# Swapping side chains in an antibody against a DUF433 protein

A phenylalanine on a loop, followed by a proline and a serine, is the landmark of this site on a bacterial DUF433 domain-containing protein. Nearby helices add a tyrosine and acidic side chains. The binder is an antibody Fv, a pair of heavy-chain and light-chain variable domains.

Target sequence: MKREQVINRDPEILGGTPVFDGTRVPVQTLIDYLKAGESVDDFLDGFPSVSREQAEAFLQLALNSALAEGDARTA

Starting design: VH: QVQLKQSGPGLVQPSQSLSITCTVSGFSLDESQFHWVRQSPGKGLEWLGVIGYRGRIRYNTPFTSRLSINKDNSKSQVFFKMNSLQSNDTAIYYCARFDIDVGDMEAYWGQGTLVTVSA VL: DILLTQSPVILSVSPGERVSFSCRASQSVSHFLHWYQQRTNGSPRLLIKYASVLADGIPSRFSGSGSGTDFTLSINSVESEDIADYYCQQHLFGRFTFGAGTKLELK

Here is the predicted structure of the unmutated complex.
Amino acid sequence: MKREQVINRDPEILGGTPVFDGTRVPVQTLIDYLKAGESVDDFLDGFPSVSREQAEAFLQLALNSALAEGDARTA
Amino acid sequence: QVQLKQSGPGLVQPSQSLSITCTVSGFSLDESQFHWVRQSPGKGLEWLGVIGYRGRIRYNTPFTSRLSINKDNSKSQVFFKMNSLQSNDTAIYYCARFDIDVGDMEAYWGQGTLVTVSA
Amino acid sequence: DILLTQSPVILSVSPGERVSFSCRASQSVSHFLHWYQQRTNGSPRLLIKYASVLADGIPSRFSGSGSGTDFTLSINSVESEDIADYYCQQHLFGRFTFGAGTKLELK
Repeated sequence: MKREQVINRDPEILGGTPVFDGTRVPVQTLIDYLKAGESVDDFLDGFPSVSREQAEAFLQLALNSALAEGDARTA
Repeated sequence: QVQLKQSGPGLVQPSQSLSITCTVSGFSLDESQFHWVRQSPGKGLEWLGVIGYRGRIRYNTPFTSRLSINKDNSKSQVFFKMNSLQSNDTAIYYCARFDIDVGDMEAYWGQGTLVTVSA
Repeated sequence: DILLTQSPVILSVSPGERVSFSCRASQSVSHFLHWYQQRTNGSPRLLIKYASVLADGIPSRFSGSGSGTDFTLSINSVESEDIADYYCQQHLFGRFTFGAGTKLELK
């Protein structure tokens, strides 16, 4: 999944807060769940508009972005 | 038209069990999460638990040992059972459907079931 | 658990006055804070969703603001039909917490 298929920023949705595409659920909310010891399953059960594919794709994008930024800095 | 209709006994003896059935019309149970909330003069609105979209069940910690929530999709019913009632369990018990997704956040409450636990 | 503290306990006002209700969370709930009205003998009625969005069918004299830990419900000109109890509620982490409520009454 491409970033724009996972994350949407729309000024009409929560003031432009990054959300899962097609939802009003901030991508930060998944991170907050995990940091609080909740599972991806707990998150998806609370926000059924977010698909498992979107949640997992977001986590992969976050990892890929972190790895790419690290590589660029060490060059 | 979404409606949640509750049934169950109103007067319960101490140490007995409470069972409430919430019959749902206007939508599929598979598309929602269902919460149970009670309301009493001393404690206000108190969340009891949820059966979620995928059938995951969570209980408020003080009730974990005596509360059971289930559903039957074929009957469009959500079930609440609480054991070992005492007088401080006297309250109005609500079932509620929440839809917190894209497009609309909506909350649909049952009419409430007044449960009195005799001294 | 996330605690919601509502203040004041009672608001006494005359019709036409502006009033504000406060709700404070013990930790951030982002925008996942909702306001309910409950009239005598009624079930709770959703007023404001996601801190600031007016629910369907709710008069525009109601408004909500805040995010994180501090939230406000306002009525810009109280009408007699607004006499009720008002509750805030959050749903972060799949668990609901309700405030203790604020009673709105006429002088």

All structures here are computed, and each outcome reflects a model's assessment of the interface, not a measurement. Residues are numbered sequentially along each chain, without an antibody numbering scheme. Every trial starts from the running best, which changes only when a variant outperforms it.

## Light-chain p.Phe32Gly

Light-chain Phe32, in CDR-L1, rests against target Thr29 and Phe47. Could you help me understand how p.Phe32Gly affects recognition of the target?

Predicted recognition looks essentially the same, and the starting design stays. Glycine makes no lasting contact, and contacts with target Tyr33 and Ser49 are lost elsewhere. New heavy-chain hydrogen bonds to target Ser39, Asp45 and Gly46 may compensate.

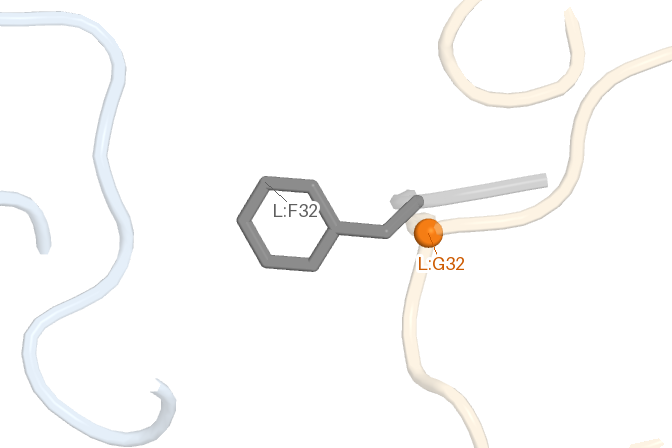
Light-chain p.Phe32Gly, with the old binder overlaid on the new pose, the old side chain gray and the new orange; target residues, blue in other close-ups, are too distant to draw. Each close-up shows one of several predicted models, with close polar atoms joined by dashes; the discussion ignores those that don't recur across predictions.

## Light-chain p.Phe32Val

Which way does affinity move when p.Phe32Val replaces that same light-chain ring beside target Thr29 and Phe47?

Downward, in the prediction. The complex cannot be modelled with confidence. Since glycine is tolerated, losing the ring is an insufficient explanation; valine's branching close to the backbone may suit this loop poorly.

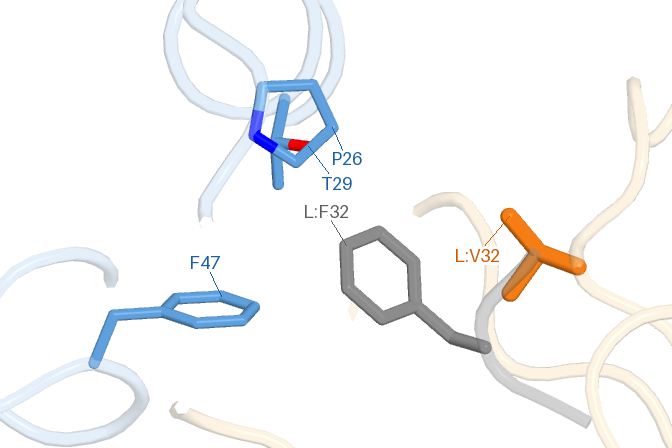
Light-chain p.Phe32Val, with target Pro26, Thr29 and Phe47.

## Heavy-chain p.Arg54His/p.Arg56Glu

In CDR-H2, heavy-chain Arg54 lies near the like-charged target Arg52, while heavy-chain Arg56 touches target Asp41 and Asp45 and forms a salt bridge with Asp42. In which direction does p.Arg54His/p.Arg56Glu push binding?

Predicted binding falls steeply, and no reliable pose emerges. Glutamate facing a cluster of aspartates probably turns attraction into repulsion, although the two swaps are not tested separately.

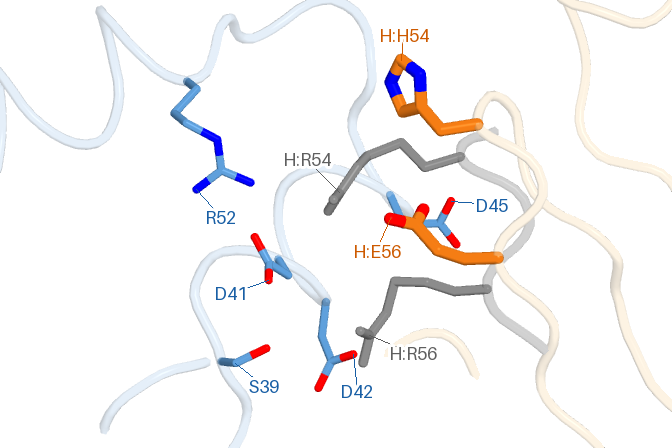
Heavy-chain p.Arg54His/p.Arg56Glu, with target Asp41, Asp42, Asp45 and Arg52.

## Heavy-chain p.Arg56Lys/p.Met105Gly

Heavy-chain Arg56 meets those same target aspartates, while heavy-chain Met105, in CDR-H3, has no stable contact. What does p.Arg56Lys/p.Met105Gly do to recognition?

Modelled recognition improves, and both swaps enter the running best. Lysine keeps the salt bridge to target Asp42 but gives up the packing against Asp41 and Asp45. Heavy-chain Val102 gains contact with target Pro48. Keeping the positive charge probably suits the acidic patch, and glycine may let CDR-H3 settle differently, but neither swap can be credited alone.

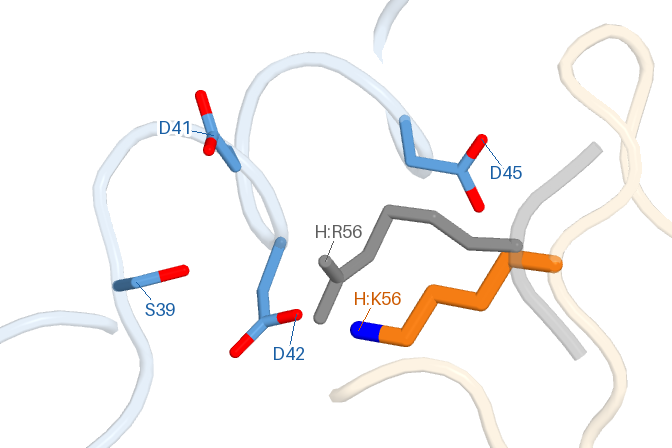
Heavy-chain p.Arg56Lys, with target Ser39, Asp41, Asp42 and Asp45.

## Light-chain p.His31Asp

Light-chain His31, in CDR-L1, leans on target Leu14. Which direction does affinity move with p.His31Asp?

Downward, by the model's estimate. Aspartate still touches target Leu14, and heavy-chain Arg54 even gains packing with target Asp41 and a salt bridge with Asp45. The contacts do not explain the decline, though placing a charge against a hydrophobic leucine may be costly.

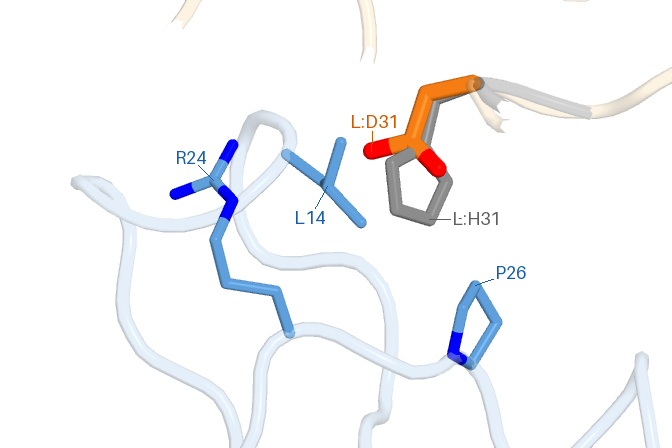
Light-chain p.His31Asp, with target Leu14, Arg24 and Pro26.

## Heavy-chain p.Tyr53Ser/p.Val102Ile

Heavy-chain Tyr53, in CDR-H2, lies against target Pro48 and hydrogen-bonds to the backbone of Leu44. Heavy-chain Val102, in CDR-H3, touches target Pro48 and Ser49. Where does p.Tyr53Ser/p.Val102Ile push binding?

Predicted binding goes down. Isoleucine keeps valine's partners, and heavy-chain Lys56 adds packing with target Asp42, but serine only grazes target Asp45. Aromatic rings pack well against proline, so losing the tyrosine is a plausible cause, though the bulkier isoleucine may contribute.

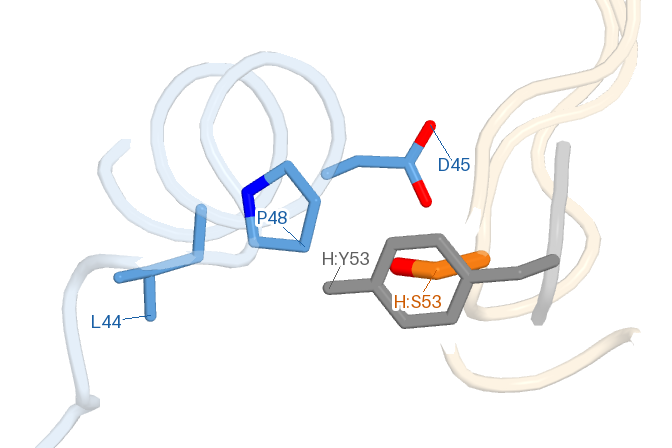
Heavy-chain p.Tyr53Ser, with target Leu44, Asp45 and Pro48.

## Heavy-chain p.Arg54Glu/p.Arg58Leu

Heavy-chain Arg54 now brushes target Leu44 and Asp45, and heavy-chain Arg58, also in CDR-H2, forms salt bridges with target Glu38 and Asp42. Could you explain how p.Arg54Glu/p.Arg58Leu affects recognition?

Computed recognition suffers badly, and the binder's placement becomes uncertain. Together the swaps remove two positive charges and add a negative one opposite an acidic surface, which probably undoes the loop's attraction. Each swap's share is unknown.

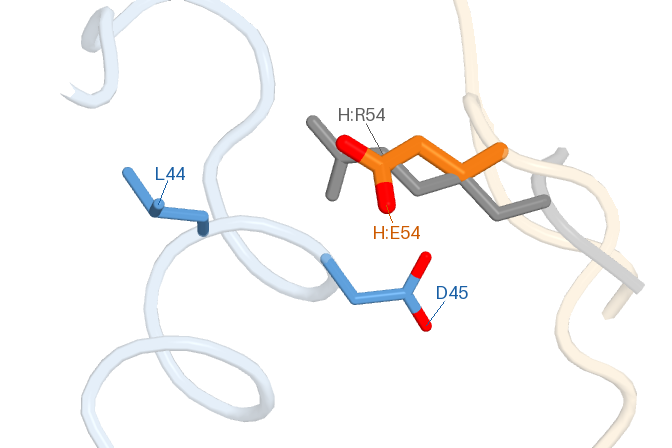
Heavy-chain p.Arg54Glu, with target Leu44 and Asp45.

## Light-chain p.Leu92Tyr

Light-chain Leu92, in CDR-L3, sits against target Tyr33. Which way does affinity move with p.Leu92Tyr?

Downward, according to the model, so leucine stays. The tyrosine meets target Thr29 and Asp32 instead, hydrogen-bonding to the latter, and light-chain Gly94 gains a backbone hydrogen bond to target Tyr33. These reasonable-looking contacts do not account for the loss.

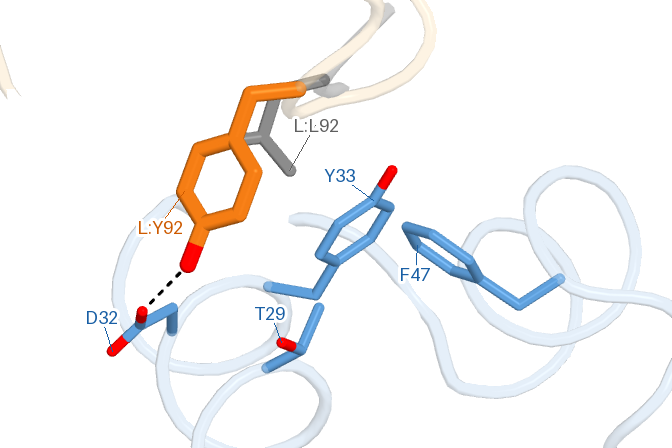
Light-chain p.Leu92Tyr, with target Thr29, Asp32, Tyr33 and Phe47.

## Heavy-chain p.Tyr53His/light-chain p.Phe93Pro

Heavy-chain Tyr53 engages target Leu44 and Pro48. Light-chain Phe93, in CDR-L3, touches target Tyr33 and Ala36, and its backbone hydrogen-bonds to that tyrosine. In which direction does p.Tyr53His/p.Phe93Pro push binding?

Binding is expected to weaken. Histidine contacts target Asp45 and Pro48, and proline contacts target Tyr33 and Glu38, but neither retains its predecessor's hydrogen bond. Either loss could matter, as could the constraint proline places on the backbone.

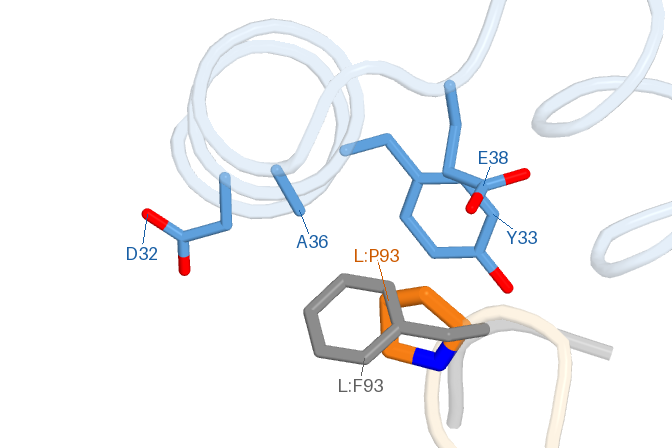
Light-chain p.Phe93Pro, with target Asp32, Tyr33, Ala36 and Glu38.

## Light-chain p.His31Asp/p.Phe32Tyr

Light-chain His31 touches target Leu14, and light-chain Phe32 now spans target Pro26, Thr29 and Phe47. How does recognition respond to p.His31Asp/p.Phe32Tyr?

Predicted recognition suffers. Aspartate holds no contact, and tyrosine engages only target Thr29, by packing and a hydrogen bond. Light-chain His91 loses target Phe47, and heavy-chain Asp101 loses its bond to the backbone of target Ser49. The aspartate is unfavourable alone, so the tyrosine need not be responsible.

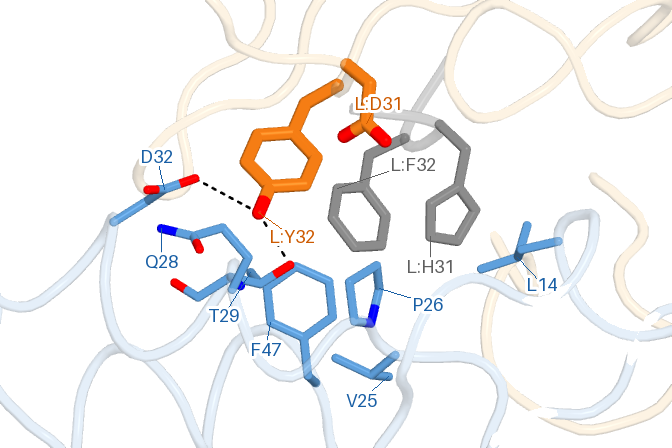
Light-chain p.His31Asp/p.Phe32Tyr, with target residues including Leu14, Pro26, Thr29 and Phe47.

## Heavy-chain p.Tyr53Arg

Which direction does affinity move when p.Tyr53Arg replaces the heavy-chain ring that contacts target Leu44 and Pro48?

Predicted affinity stays about where it is, and the running best keeps its tyrosine. Arginine still lies along target Pro48 and forms a salt bridge with Asp45, while heavy-chain Arg54 picks up target Asp41. These gains may offset the lost hydrogen bond to target Leu44.

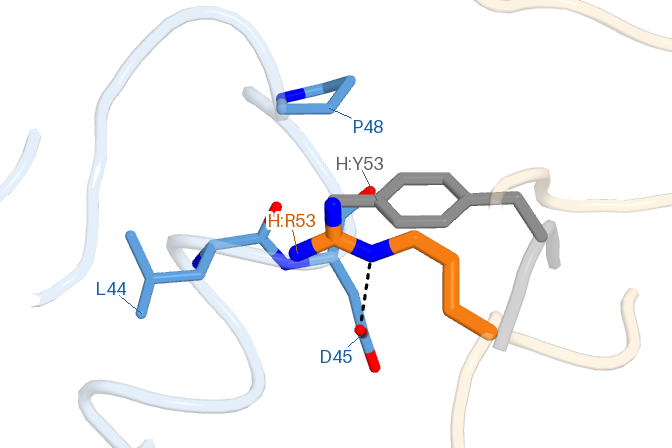
Heavy-chain p.Tyr53Arg, with target Leu44, Asp45 and Pro48.

## Light-chain p.His31Tyr

Where does binding go when p.His31Tyr enlarges the light-chain ring resting on target Leu14?

Essentially nowhere in the model, so histidine stays. Tyrosine preserves the contact, suggesting that a neutral ring suits this spot better than aspartate does. Elsewhere, heavy-chain Arg54 gains polar contacts with target Asp41 and Asp45, while light-chain His91 parts from target Phe47.

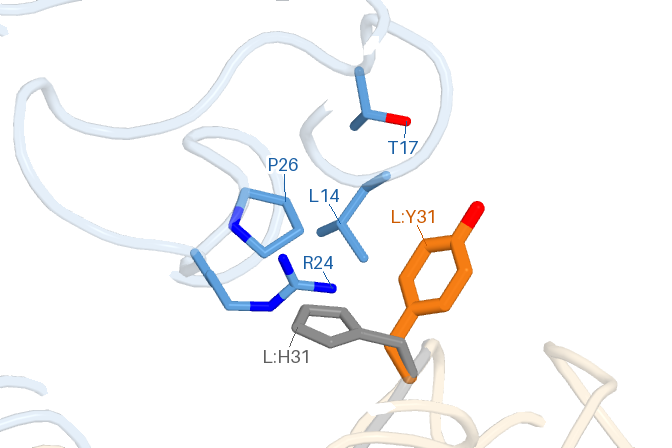
Light-chain p.His31Tyr, with target Leu14, Thr17, Arg24 and Pro26.

## Light-chain p.Leu92Gln

Light-chain Leu92 still rests on target Tyr33. Could you tell me what p.Leu92Gln does to recognition?

Modelled recognition suffers. Glutamine only skims target Tyr33, although light-chain Gly94 gains a backbone hydrogen bond to it. The likely cost is giving up hydrophobic packing without finding new partners for the side chain.

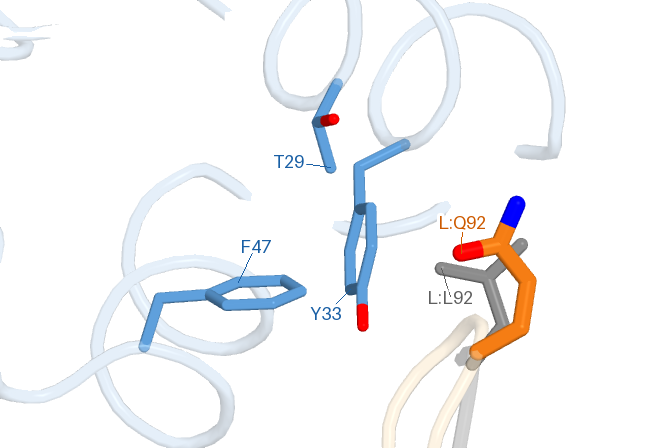
Light-chain p.Leu92Gln, with target Thr29, Tyr33 and Phe47.

## Heavy-chain p.Phe98Asp/light-chain p.His91Asn

Heavy-chain Phe98, in CDR-H3, has no consistent target contact, while light-chain His91, in CDR-L3, touches target Phe47. Which way does affinity move with p.Phe98Asp/p.His91Asn?

Upward, in the prediction, and both swaps join the running best. Neither new residue steadily touches the target. The gains appear in CDR-H2: heavy-chain Tyr53 reaches target Gly46, heavy-chain Arg54 meets target Pro48, and heavy-chain Lys56 forms a salt bridge with target Asp45. Light-chain Phe32 loses target Pro26. Smaller side chains may let the loops reseat, but the result belongs to the pair.

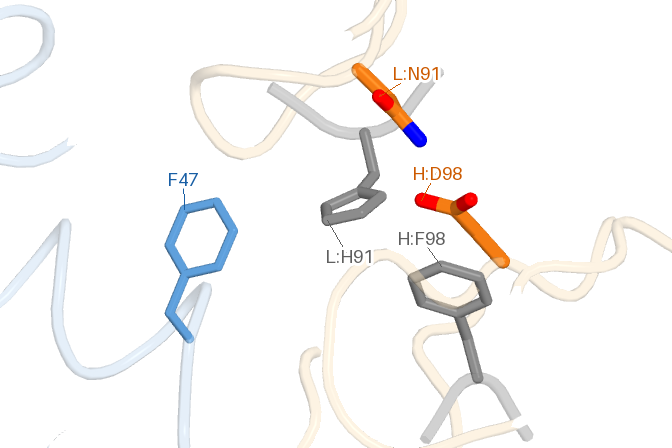
Heavy-chain p.Phe98Asp/light-chain p.His91Asn, with target Phe47.

## Heavy-chain p.Val102Ile/light-chain p.Leu92Pro

Heavy-chain Val102 lies against target Pro48 and Ser49, and light-chain Leu92 against target Tyr33. In which direction does p.Val102Ile/p.Leu92Pro push binding?

Sharply downward in the model, leaving no trustworthy pose. Proline may distort CDR-L3. However, the isoleucine also appears in an earlier unfavourable pair and has not been tried alone, so it remains a suspect.

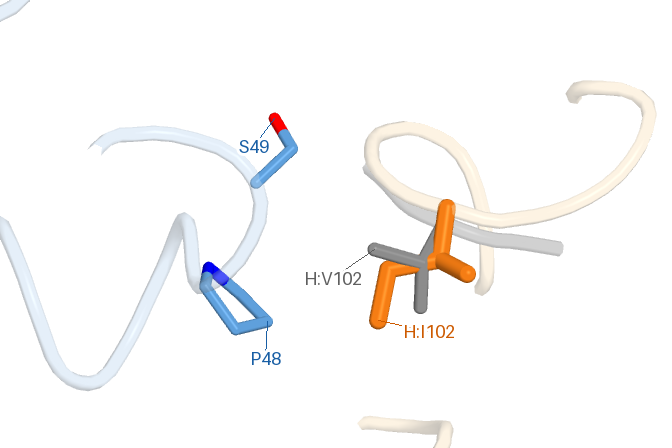
Heavy-chain p.Val102Ile, with target Pro48 and Ser49.

## Light-chain p.Leu92Tyr

Light-chain Leu92 contacts target Tyr33 in the current running best. Could you help me understand the effect of p.Leu92Tyr on recognition here?

Predicted recognition improves, and the swap is carried forward. Tyrosine packs against target Thr29, Asp32 and Phe47, hydrogen-bonds to the first two, and bonds through its backbone to target Tyr33. Light-chain Gln27 gains target Ala36, while light-chain His31 loses target Pro26.

The same swap is unfavourable before heavy-chain Asp98 and light-chain Asn91 arrive, so its value depends on that background. Perhaps their smaller side chains leave room for the ring to settle against target Phe47.

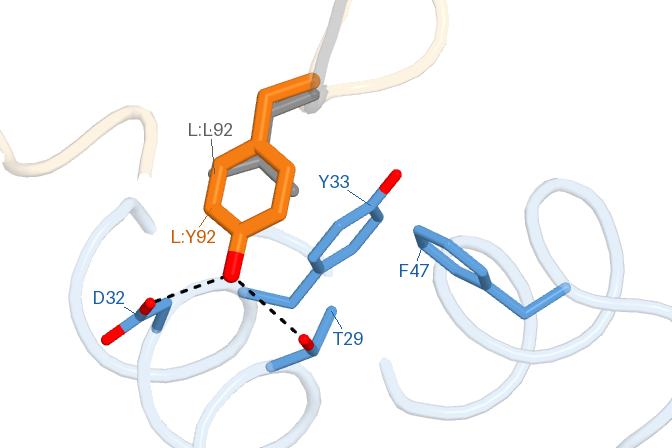
Light-chain p.Leu92Tyr, with target Thr29, Asp32, Tyr33 and Phe47.

## Light-chain p.Ser30His

Light-chain Ser30, in CDR-L1, makes no persistent contact with the target. Which direction does affinity move with p.Ser30His?

Computed affinity drops a long way. Histidine touches target Gln28 and hydrogen-bonds to Asp32, and CDR-H2 gains contacts, while light-chain Gln27 loses target Ala36. The contacts hardly explain so large a fall, though histidine might crowd light-chain Tyr92, which also engages target Asp32.

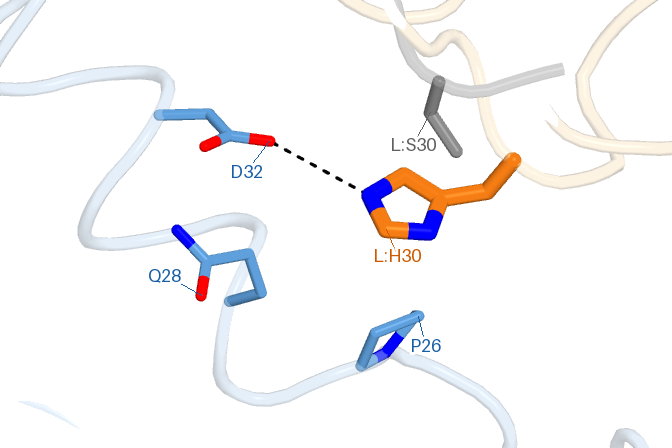
Light-chain p.Ser30His, with target Pro26, Gln28 and Asp32.

## Heavy-chain p.Tyr53Arg

Heavy-chain Tyr53 now lies across target Gly46 and Pro48. In which direction does p.Tyr53Arg push binding in this setting?

Predicted binding falls steeply. Arginine touches target Asp45 and Pro48 and hydrogen-bonds with the aspartate, but the pose shifts. CDR-H2 gains contacts at target Asp41 and Asp42, while heavy-chain Lys56, Ile100 and Asp101 lose their packing with target Asp45, Phe47 and Ser49, respectively. A previously neutral swap now seems to pull CDR-H3 out of place.

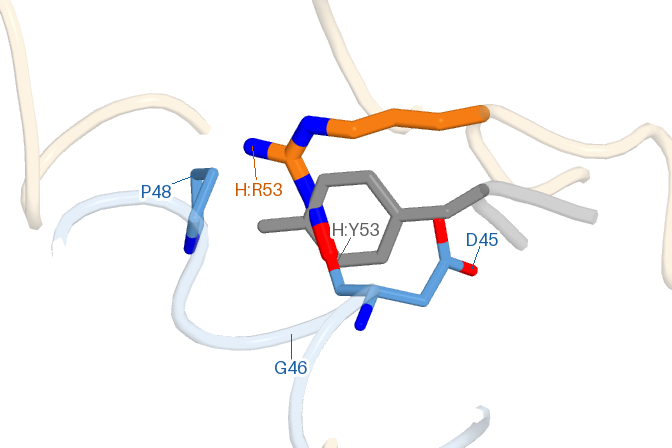
Heavy-chain p.Tyr53Arg, with the old binder overlaid on the new pose, beside target Asp45, Gly46 and Pro48.

## The overall best

The best design combines heavy-chain p.Arg56Lys/p.Phe98Asp/p.Met105Gly with light-chain p.His91Asn/p.Leu92Tyr. It is predicted to bind far better than the starting design, and its interface is modelled confidently.

Final design: VH: QVQLKQSGPGLVQPSQSLSITCTVSGFSLDESQFHWVRQSPGKGLEWLGVIGYRGKIRYNTPFTSRLSINKDNSKSQVFFKMNSLQSNDTAIYYCARDDIDVGDGEAYWGQGTLVTVSA VL: DILLTQSPVILSVSPGERVSFSCRASQSVSHFLHWYQQRTNGSPRLLIKYASVLADGIPSRFSGSGSGTDFTLSINSVESEDIADYYCQQNYFGRFTFGAGTKLELK

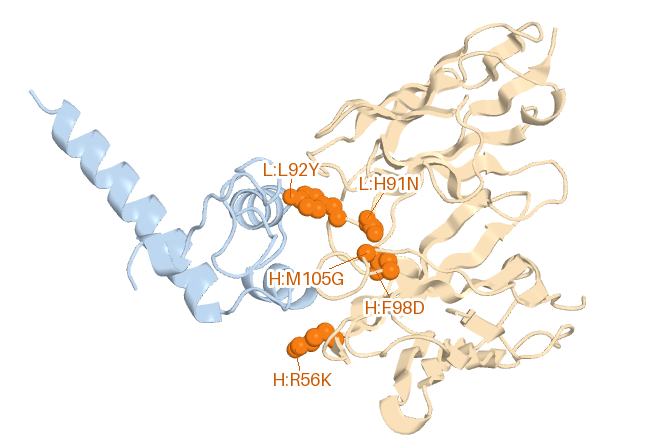
The whole final complex, with the target pale blue, the binder pale orange and side chains that differ from the start as orange spheres.

## What does this target want from a binder?

The predictions favour positive charge opposite target Glu38, Asp42 and Asp45, supplied by heavy-chain Lys56 and Arg58. Along the target's Gly46 to Ser49 stretch, they favour an aromatic heavy-chain Tyr53. In the best design, hydrophobic heavy-chain Ile100 and Val102 also cover that stretch, and heavy-chain Asp101 hydrogen-bonds to target Ser49, though none of these three is tested alone.

Against the target helix bearing Thr29, Asp32, Tyr33 and Ala36, the favoured arrangement is light-chain Tyr92, which both packs and hydrogen-bonds, beside light-chain Phe93. That tyrosine helps only once heavy-chain Asp98 and light-chain Asn91 are present, so residues without direct contacts deserve attention too.

The predictions disfavour making CDR-H2 acidic and, in the light chain, histidine at 30, aspartate at 31, valine at 32 and glutamine at 92. Proline in CDR-L3 and isoleucine at heavy-chain 102 are suspect, although they appear only in paired swaps. Extra contacts do not guarantee a better prediction, and a swap tolerated in one background, such as arginine at heavy-chain 53, needs checking again when its surroundings change.